Mutating a minibinder against ribosome-binding factor A

The surface that this binder covered on ribosome-binding factor A from Gimesia ran from a helix, across a loop, and onto the neighboring strands. It mixed exposed leucines with polar side chains and backbone groups available for hydrogen bonding. The binder had 79 residues and three helices. Every structure and outcome here was a computer prediction, and none was measured in a laboratory.

The target sequence: MTSRRLAKIAQAILETVSTTILLHLRDPRISNVTVLHVDVAPDVQSAKIYISIMGDEKAKALCMHGLESAKGFIQSKIADRIQTRYTPVIKFVLDSSVKETTDALRLLDELQAERETEESAKEPSSVEEQGTDEES

The starting binder: QINIDDESERKQVRENLKYMFINLFRYTELLRERGLPEIADELYRELKRAARDFKNAKDVEEAIKIFKKLIRRITRILQ

Predicted structure:
């Protein structure tokens, strides 16, 4: 299995799981969760879905419970999306290290404050490197 | 792909998107602290652009499109 094919499958799974959580799951326990990346096994029979959950240990446990309850539904959405011989069996893996080293809420708030300041100043300070993204 | 007819569902989708952005910004800080500042910077630039677009999105359908586009870019950066 080529690494390019595995990467395409991982991308499809990441998008499918992220949008399923966003659009199709209404379990109130499933909130504040983000898919960070997906590792697909070389035989394409399993995939690890690394997630971050914002909250304390109780919120993480509730969210993991909700995701486990929804696993079959999420699995069916993956099966609908990808055209592989096998639909990979998913496993949610909580990446707890994000919580230890990041003040993401504070960073996002600072980013919002910076945007409001830039809008008030009305300065086009973003320098676009046009032509560097010649789209493939 | 889903029709979102209910205003309560539309609100929930926007709230979930907000938390997904927050977590991704946290992830860039983690990448930087793990010694991957170039990847973190690239991801941060994409997130900042997408967050600006998300703030300006006129409806939830546009917000979803912005998020799907971001997901494709994240996967490319993190490959």
């Amino acid at each position: 299995m080529t690494s390019r094919r595995l990467a395409k499958i991982a991308q499809a799974i990441l998008e499918t799981v992220s949008t399923t959580i966003l659009l199709h799951l209404r379990d109130p326990r499933i909130s504040n969760v983000t898919v960070l990346h997906v590792d697909v096994a070389p035989d394409v029979q399993s995939a690890k879905i690394y997630i971050s959950i914002m909250g304390d240990e109780k919120a993480k446990a509730l969210c993991m419970h909700g995701l486990e309850s929804a696993k079959g539904f999420i699995q069916s959405k993956i099966a609908d999306r990808i055209q592989t011989r096998y639909t990979p069996v998913i496993k949610f893996v909580l990446d707890s290290s994000v919580k230890e080293t990041t003040d993401a809420l504070r960073l996002l708030d600072e980013l919002q404050a910076e945007r409001e300041t830039e809008e008030s100043a009305k300065e086009p300070s973003s320098v676009e490197e046009q032509g560097t993204d010649e789209e493939s | 792909q889903i029709n979102i007819d209910d205003e309560s569902e539309r609100k929930q989708v926007r709230e979930n998107l907000k938390y997904m952005f927050i977590n991704l910004f946290r992830y860039t800080e983690l990448l930087r602290e793990r010694g991957l500042p170039e990847i973190a910077d690239e991801l941060y630039r994409e997130l900042k652009r997408a967050a600006r677009d998300f703030k300006n999105a006129k409806d939830v359908e546009e917000a979803i499109k912005i998020f799907k586009k971001l997901i494709r870019r994240i996967t490319r950066i993190l490959q």

The binder initially met this surface mainly through its first and third helices. In each round, a script mutated the best design so far, called the parent sequence, and the variant was compared with that parent. Mutations were always in the binder.

Round 1 put tyrosine in place of Leu17, a first-helix residue that rested against the target's Leu22. The variant was inferior by the score and was dropped. It could not be placed confidently on the target, so any explanation was tentative, but the large ring may not have fitted leucine's space.

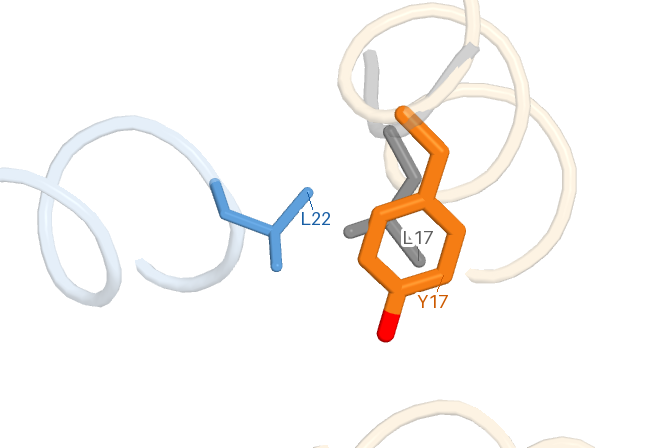
Tyrosine in place of Leu17 near target Leu22, overlaid on the parent's pose, with the old side chain gray, the new one orange and the target blue. Throughout, dashed lines are the polar contacts of just the one model drawn; the text goes by what most predictions agree on, which may be fewer bonds.

Round 2 brought arginine in place of Gln12, which had no regular partner, and leucine in place of Lys68, which lay against target Thr19 from the third helix. The pair proved superior by the score and became the parent sequence. The binder shifted, as it did in every later round. Arg12 lay along target Arg26 despite their like charges, while Leu68 kept the Thr19 contact. Leucine may have covered that spot without the cost of shielding a charge from water, though neither mutation was tested alone.

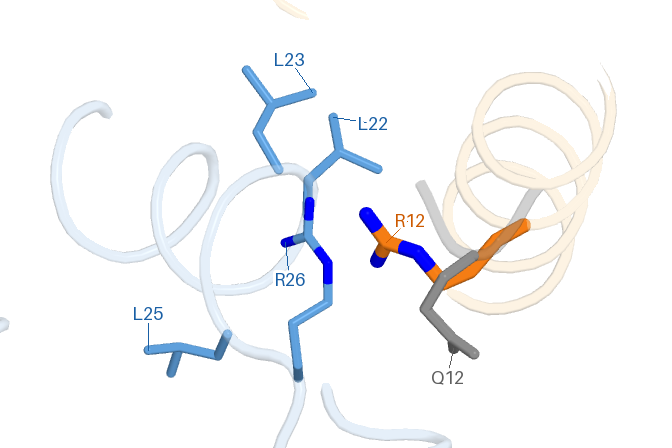
Arginine in place of Gln12, with target Leu22, Leu23, Leu25 and Arg26.

Round 3 altered the first helix, with glutamine in place of Lys18, asparagine in place of Tyr19, leucine in place of Phe25 and arginine in place of Leu30. Lys18 had no lasting contact, Tyr19 touched target Asn32, Phe25 touched target Leu111, and Leu30 grazed target Asp95 and Val98. By the score this set was superior, and all four were carried forward. Asn19 hydrogen-bonded to target Asn32 and Arg30 formed a salt bridge with target Asp95, replacing one from binder Arg34. The binder's Met20 and Thr75 also gained hydrogen bonds to the target's strands. Better polar pairing plausibly helped, but the credit belonged to the group.

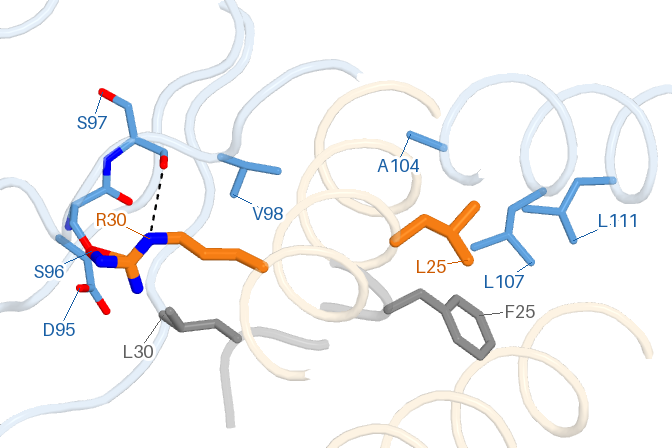
Arginine in place of Leu30 and leucine in place of Phe25, with target residues including Asp95, Val98 and Leu111.

Round 4 tried leucine in place of Asp59, a loop residue without a target partner, and histidine in place of Arg72, which touched target Gln11 and made a salt bridge with target Glu15. The result was inferior by the score, and the parent stayed. His72 hydrogen-bonded to both residues, but a mostly neutral ring may have been a poor substitute for a positive charge beside glutamate. Leu59 touched nothing on the target and could also have contributed.

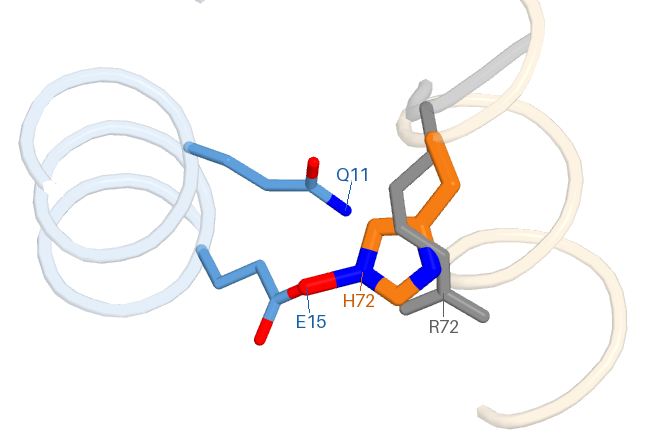
Histidine in place of Arg72, with target Gln11 and Glu15.

Round 5 combined methionine in place of Arg10, arginine in place of Leu17, tyrosine in place of Arg26 and arginine in place of Lys58. Of the old residues, Leu17 touched target Leu22, binder Arg26 touched target Met54, and the others had no stable contact. Far inferior by the score, the variant was discarded. Arg17 only brushed Leu22, and Tyr26 left Met54 for target Glu100, Ala104 and Leu108. A charge in a hydrophobic patch was one likely problem among the four changes.

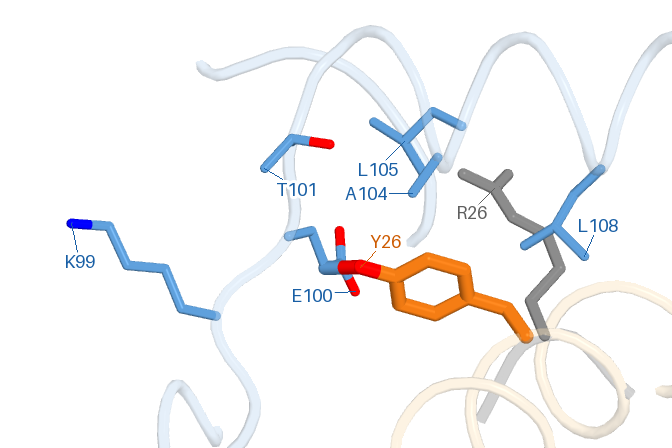
Tyrosine in place of Arg26, with target residues including Glu100, Ala104 and Leu108, the parent overlaid on the new pose.

Round 6 used lysine in place of Arg10, arginine in place of Glu33, alanine in place of Asn56 and phenylalanine in place of Leu68. The first two had no regular partners, Asn56 skimmed target Ser126, and Leu68 sat on target Thr19. This set came out far inferior by the score and was rejected. Phe68 reached target Leu22 as well, and Arg33 met the similarly charged target Lys99. The binder lost Asn16's hydrogen bond to the target backbone and Arg72's salt bridge, perhaps because the bulkier ring displaced the helices.

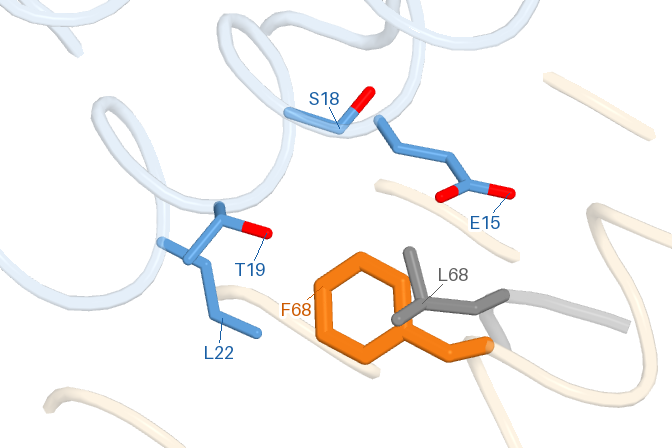
Phenylalanine in place of Leu68, with target Glu15, Ser18, Thr19 and Leu22.

Round 7 put methionine in place of Leu17, the residue against target Leu22. The score rated it inferior, so leucine remained. Met17 still touched Leu22, which suggested that hydrophobic contact alone was insufficient and that leucine's branched shape fitted better.

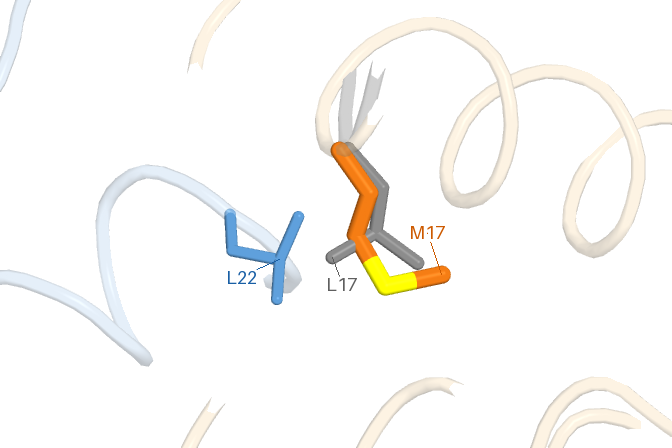
Methionine in place of Leu17 beside target Leu22, the parent overlaid on the new pose.

Round 8 paired proline in place of Glu33 with methionine in place of Ala51, in the first and second helices. Neither old residue consistently touched the target. The pair was inferior by the score and went no further. Met51 gained a contact with target Leu111, while Pro33 made none. Proline lacks the backbone hydrogen that a helix needs, so it may have disturbed the binder's fold.

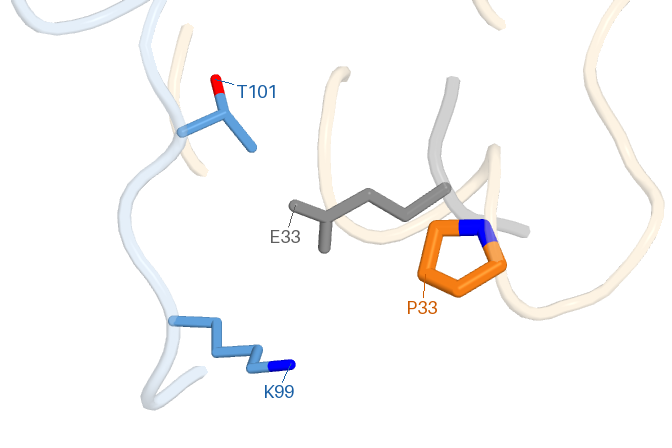
Proline in place of Glu33, with target Lys99 and Thr101.

Round 9 introduced aspartate in place of Thr75, a third-helix residue that touched target His37 and hydrogen-bonded to the backbone of target Leu36. This single mutation was far superior by the score and entered the parent sequence. Asp75 touched target Leu14 and hydrogen-bonded to target His37 and the backbone of target Val38, while binder Leu78 settled against Leu36. A short side chain that accepted hydrogen bonds seemed to seat this end of the helix well against the strand.

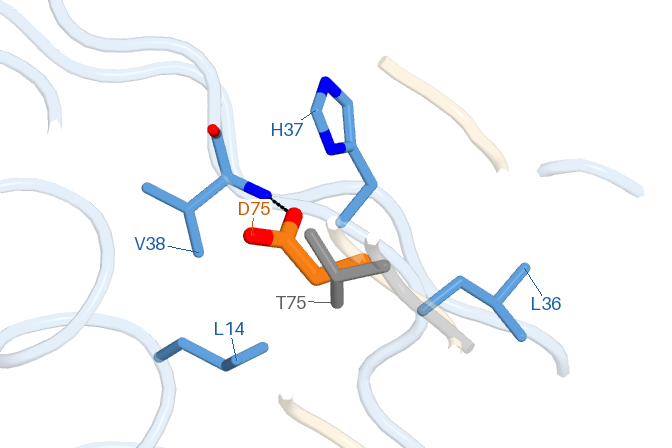
Aspartate in place of Thr75, with target Leu14, Leu36, His37 and Val38.

Round 10 tested serine in place of Ile64, which leaned on target Leu22 from the third helix. By the score it was far inferior, and isoleucine was kept. Ser64 scarcely reached target Leu22 and Leu23. The small polar side chain probably left a gap where isoleucine had covered hydrophobic surface.

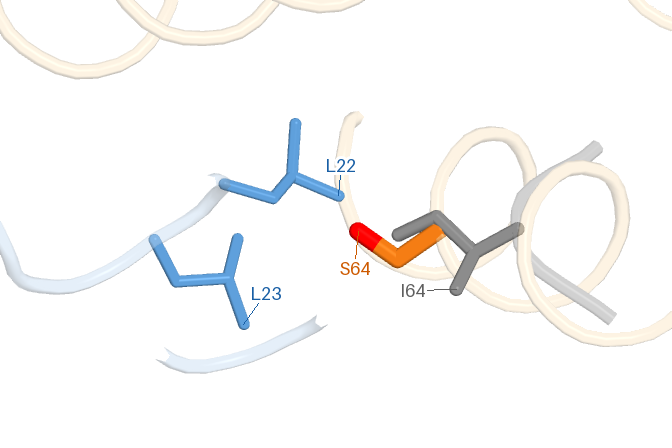
Serine in place of Ile64, with target Leu22 and Leu23.

Round 11 placed histidine in place of Lys55 and leucine in place of Ile74, residues that only grazed target Gln130 and Leu36, respectively. The variant ranked as inferior by the score and was set aside. Neither new residue held a contact, and Asp75 lost its hydrogen bond to target Val38. Reshaping position 74 might have unsettled its neighbor, though the two mutations were not separated.

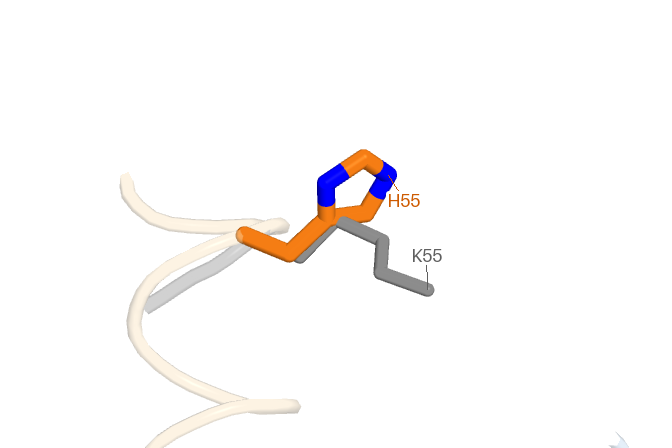
Histidine in place of Lys55, the parent overlaid on the new pose, with no target residue close enough to draw.

Round 12 put threonine in place of Asn3, in the binder's opening loop and without a target partner. The score was essentially unchanged, and the parent stood. Thr3 also stayed clear of the target, consistent with a position outside the interface.

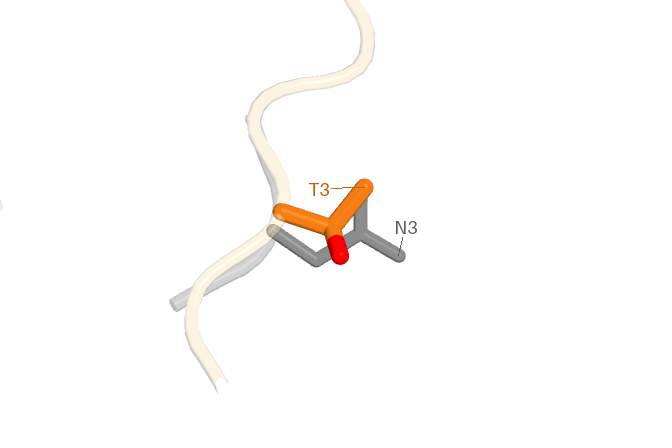
Threonine in place of Asn3, the parent overlaid on the new pose, with no target residue nearby.

Round 13 combined aspartate in place of Glu9, phenylalanine in place of Leu25, asparagine in place of Phe54 and valine in place of Asp75. Glu9 had a salt bridge with target Arg26, binder Leu25 had no partner, Phe54 brushed target Gln130, and Asp75 bonded to target His37 and Val38. The combination was far inferior by the score and was abandoned. Asp9 preserved the salt bridge, but Val75 touched only target Leu14, and binder Met20 and Asn23 each lost a hydrogen bond to the strands. Weaker polar anchoring was a likely cause, and removing Phe54 may also have harmed the binder's core.

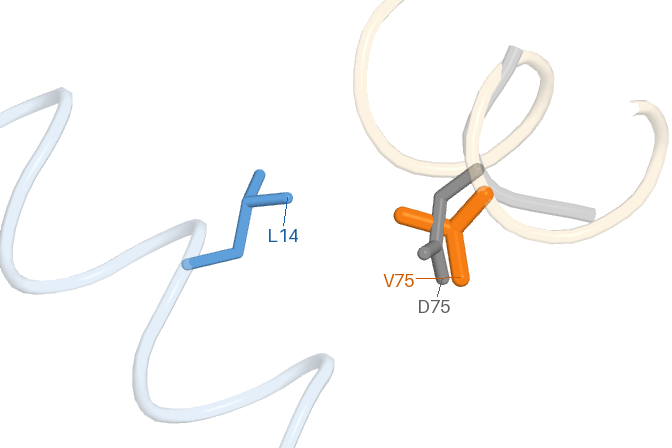
Valine in place of Asp75 beside target Leu14, the parent overlaid on the new pose.

Round 14 tried asparagine in place of Asp59, the loop residue with no target contact. It finished about level with the parent by the score and was not adopted. Asn59 found no partner either, so the charge there appeared to matter little.

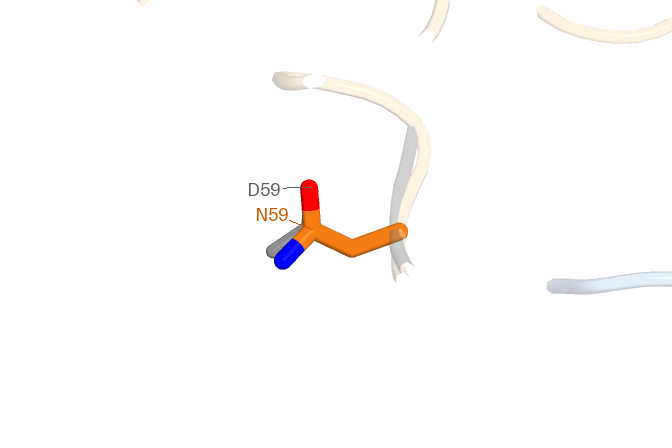
Asparagine in place of Asp59, the parent overlaid on the new pose, with no target residue in range.

Round 15 brought glutamine in place of Leu17, again at the contact with target Leu22. The outcome was inferior by the score, leaving the parent intact. Gln17 still reached Leu22, but binder Asp75 lost its bond to target Val38. As with the earlier replacements, the side chain probably matched this patch less well than compact, nonpolar leucine.

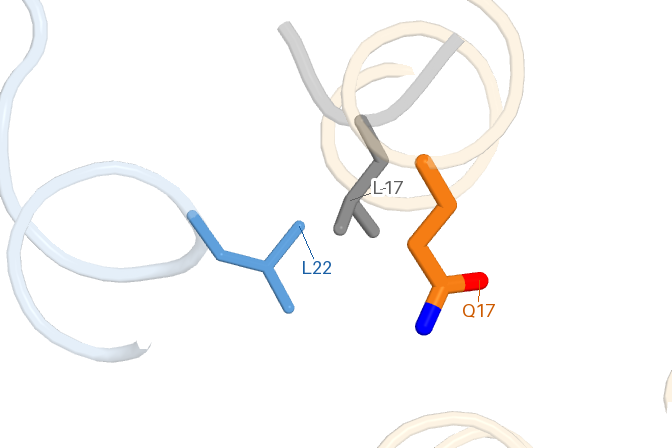
Glutamine in place of Leu17, with target Leu22.

Round 16 used glutamine in place of Phe21, a first-helix residue in faint contact with target Gly131. The score hardly distinguished it from the parent, which was retained. Gln21 had no regular partner. Binder Phe67 gained contacts with target Ser18 and Leu22 while binder Met20 lost its backbone hydrogen bond, changes that may have offset each other.

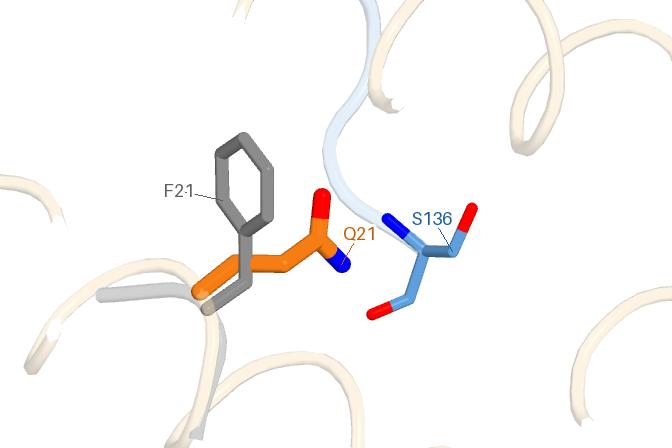
Glutamine in place of Phe21, with target Ser136.

Round 17 put glutamine in place of the binder's Arg26, which lay against target Met54. Superior by the score, this variant became the parent sequence. Gln26 touched the same methionine, so the contacts did not explain the gain. A shorter, neutral side chain may simply have sat more comfortably there.

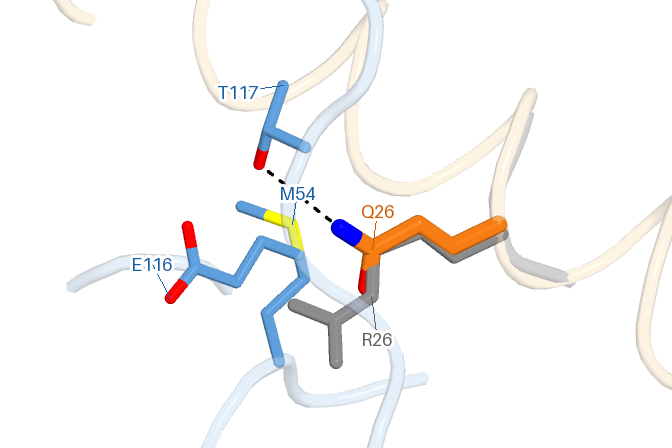
Glutamine in place of Arg26, with target Met54, Glu116 and Thr117, the parent overlaid on the new pose.

Round 18 introduced alanine in place of Ile4, valine in place of Phe21, glycine in place of Lys48 and leucine in place of Ile74. The isoleucines lightly touched target Leu23 and Leu36, respectively, Phe21 had no steady partner, and Lys48 formed a salt bridge with target Glu129. The set was inferior by the score and was not kept. None of the new residues held a target contact. Glycine's flexibility may have weakened the second helix, or the altered hydrophobic side chains may have loosened the fold.

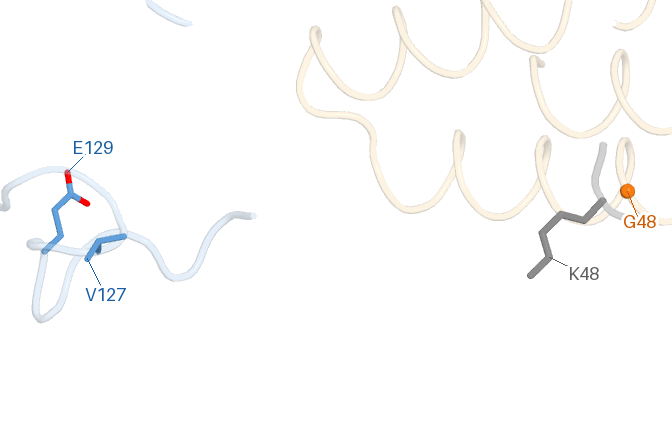
Glycine in place of Lys48, with target Val127 and Glu129.

Round 19 combined glutamate in place of Tyr44, alanine in place of both Lys48 and Lys55, and serine in place of Asp75. Tyr44 and Lys55 lacked partners, Lys48 paired with target Glu129, and Asp75 touched target Leu14 and His37 and bonded to target Val38. By the score it was roughly a tie, and the parent remained. The salt bridge disappeared, and Ser75 kept only the His37 contact. Neither that bridge nor the Val38 bond seemed indispensable, although the other mutations could have masked a cost.

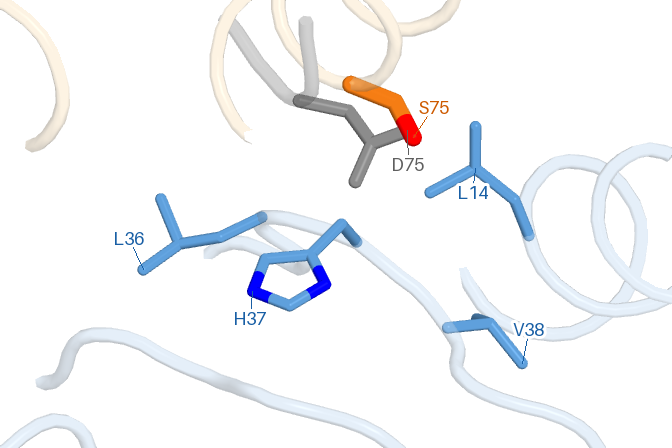
Serine in place of Asp75, with target Leu14, Leu36, His37 and Val38.

The best design overall came from round 17. It was far superior to the start by the score and had a confidently predicted interface. It carried Arg12, Gln18, Asn19, Leu25, Gln26, Arg30, Leu68 and Asp75.

The final sequence: QINIDDESERKRVRENLQNMFINLLQYTERLRERGLPEIADELYRELKRAARDFKNAKDVEEAIKIFLKLIRRIDRILQ

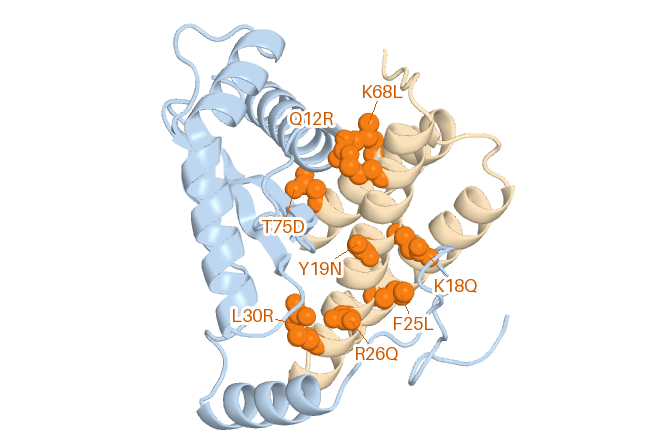
The final complex, with the target pale blue, the binder pale orange and the side chains changed from the start as orange spheres.

The predictions favored a close hydrophobic fit around the target's Leu22, supplied by binder Val13, Leu17, Met20 and Ile64. Leucine outperformed every alternative tried at position 17, and serine at 64 was costly. Along the same target helix, the favored design had leucine at 68 against Thr19 and arginine at 72 paired with Glu15, though those choices were only tested alongside other mutations.

Against the target's strands, the predictions favored polar side chains. Aspartate at binder position 75, beside target His37 and Val38, gave the clearest single gain, and serine was tolerated there in combination. Neutral glutamine at 26 beat arginine against target Met54. The binder's Asn23, never mutated, hydrogen-bonded to target Asn32, Thr34 and Ser52, and its Arg30 ended up bonded to Ser52 as well.

The changes to avoid, by these predictions, were bulky, flexible or polar replacements beside the target's Leu22 and, less certainly, proline or glycine in the binder's helices. Added contacts with the target's distant C-terminal region brought no evident benefit, and the fit against its helix and strands appeared to matter most.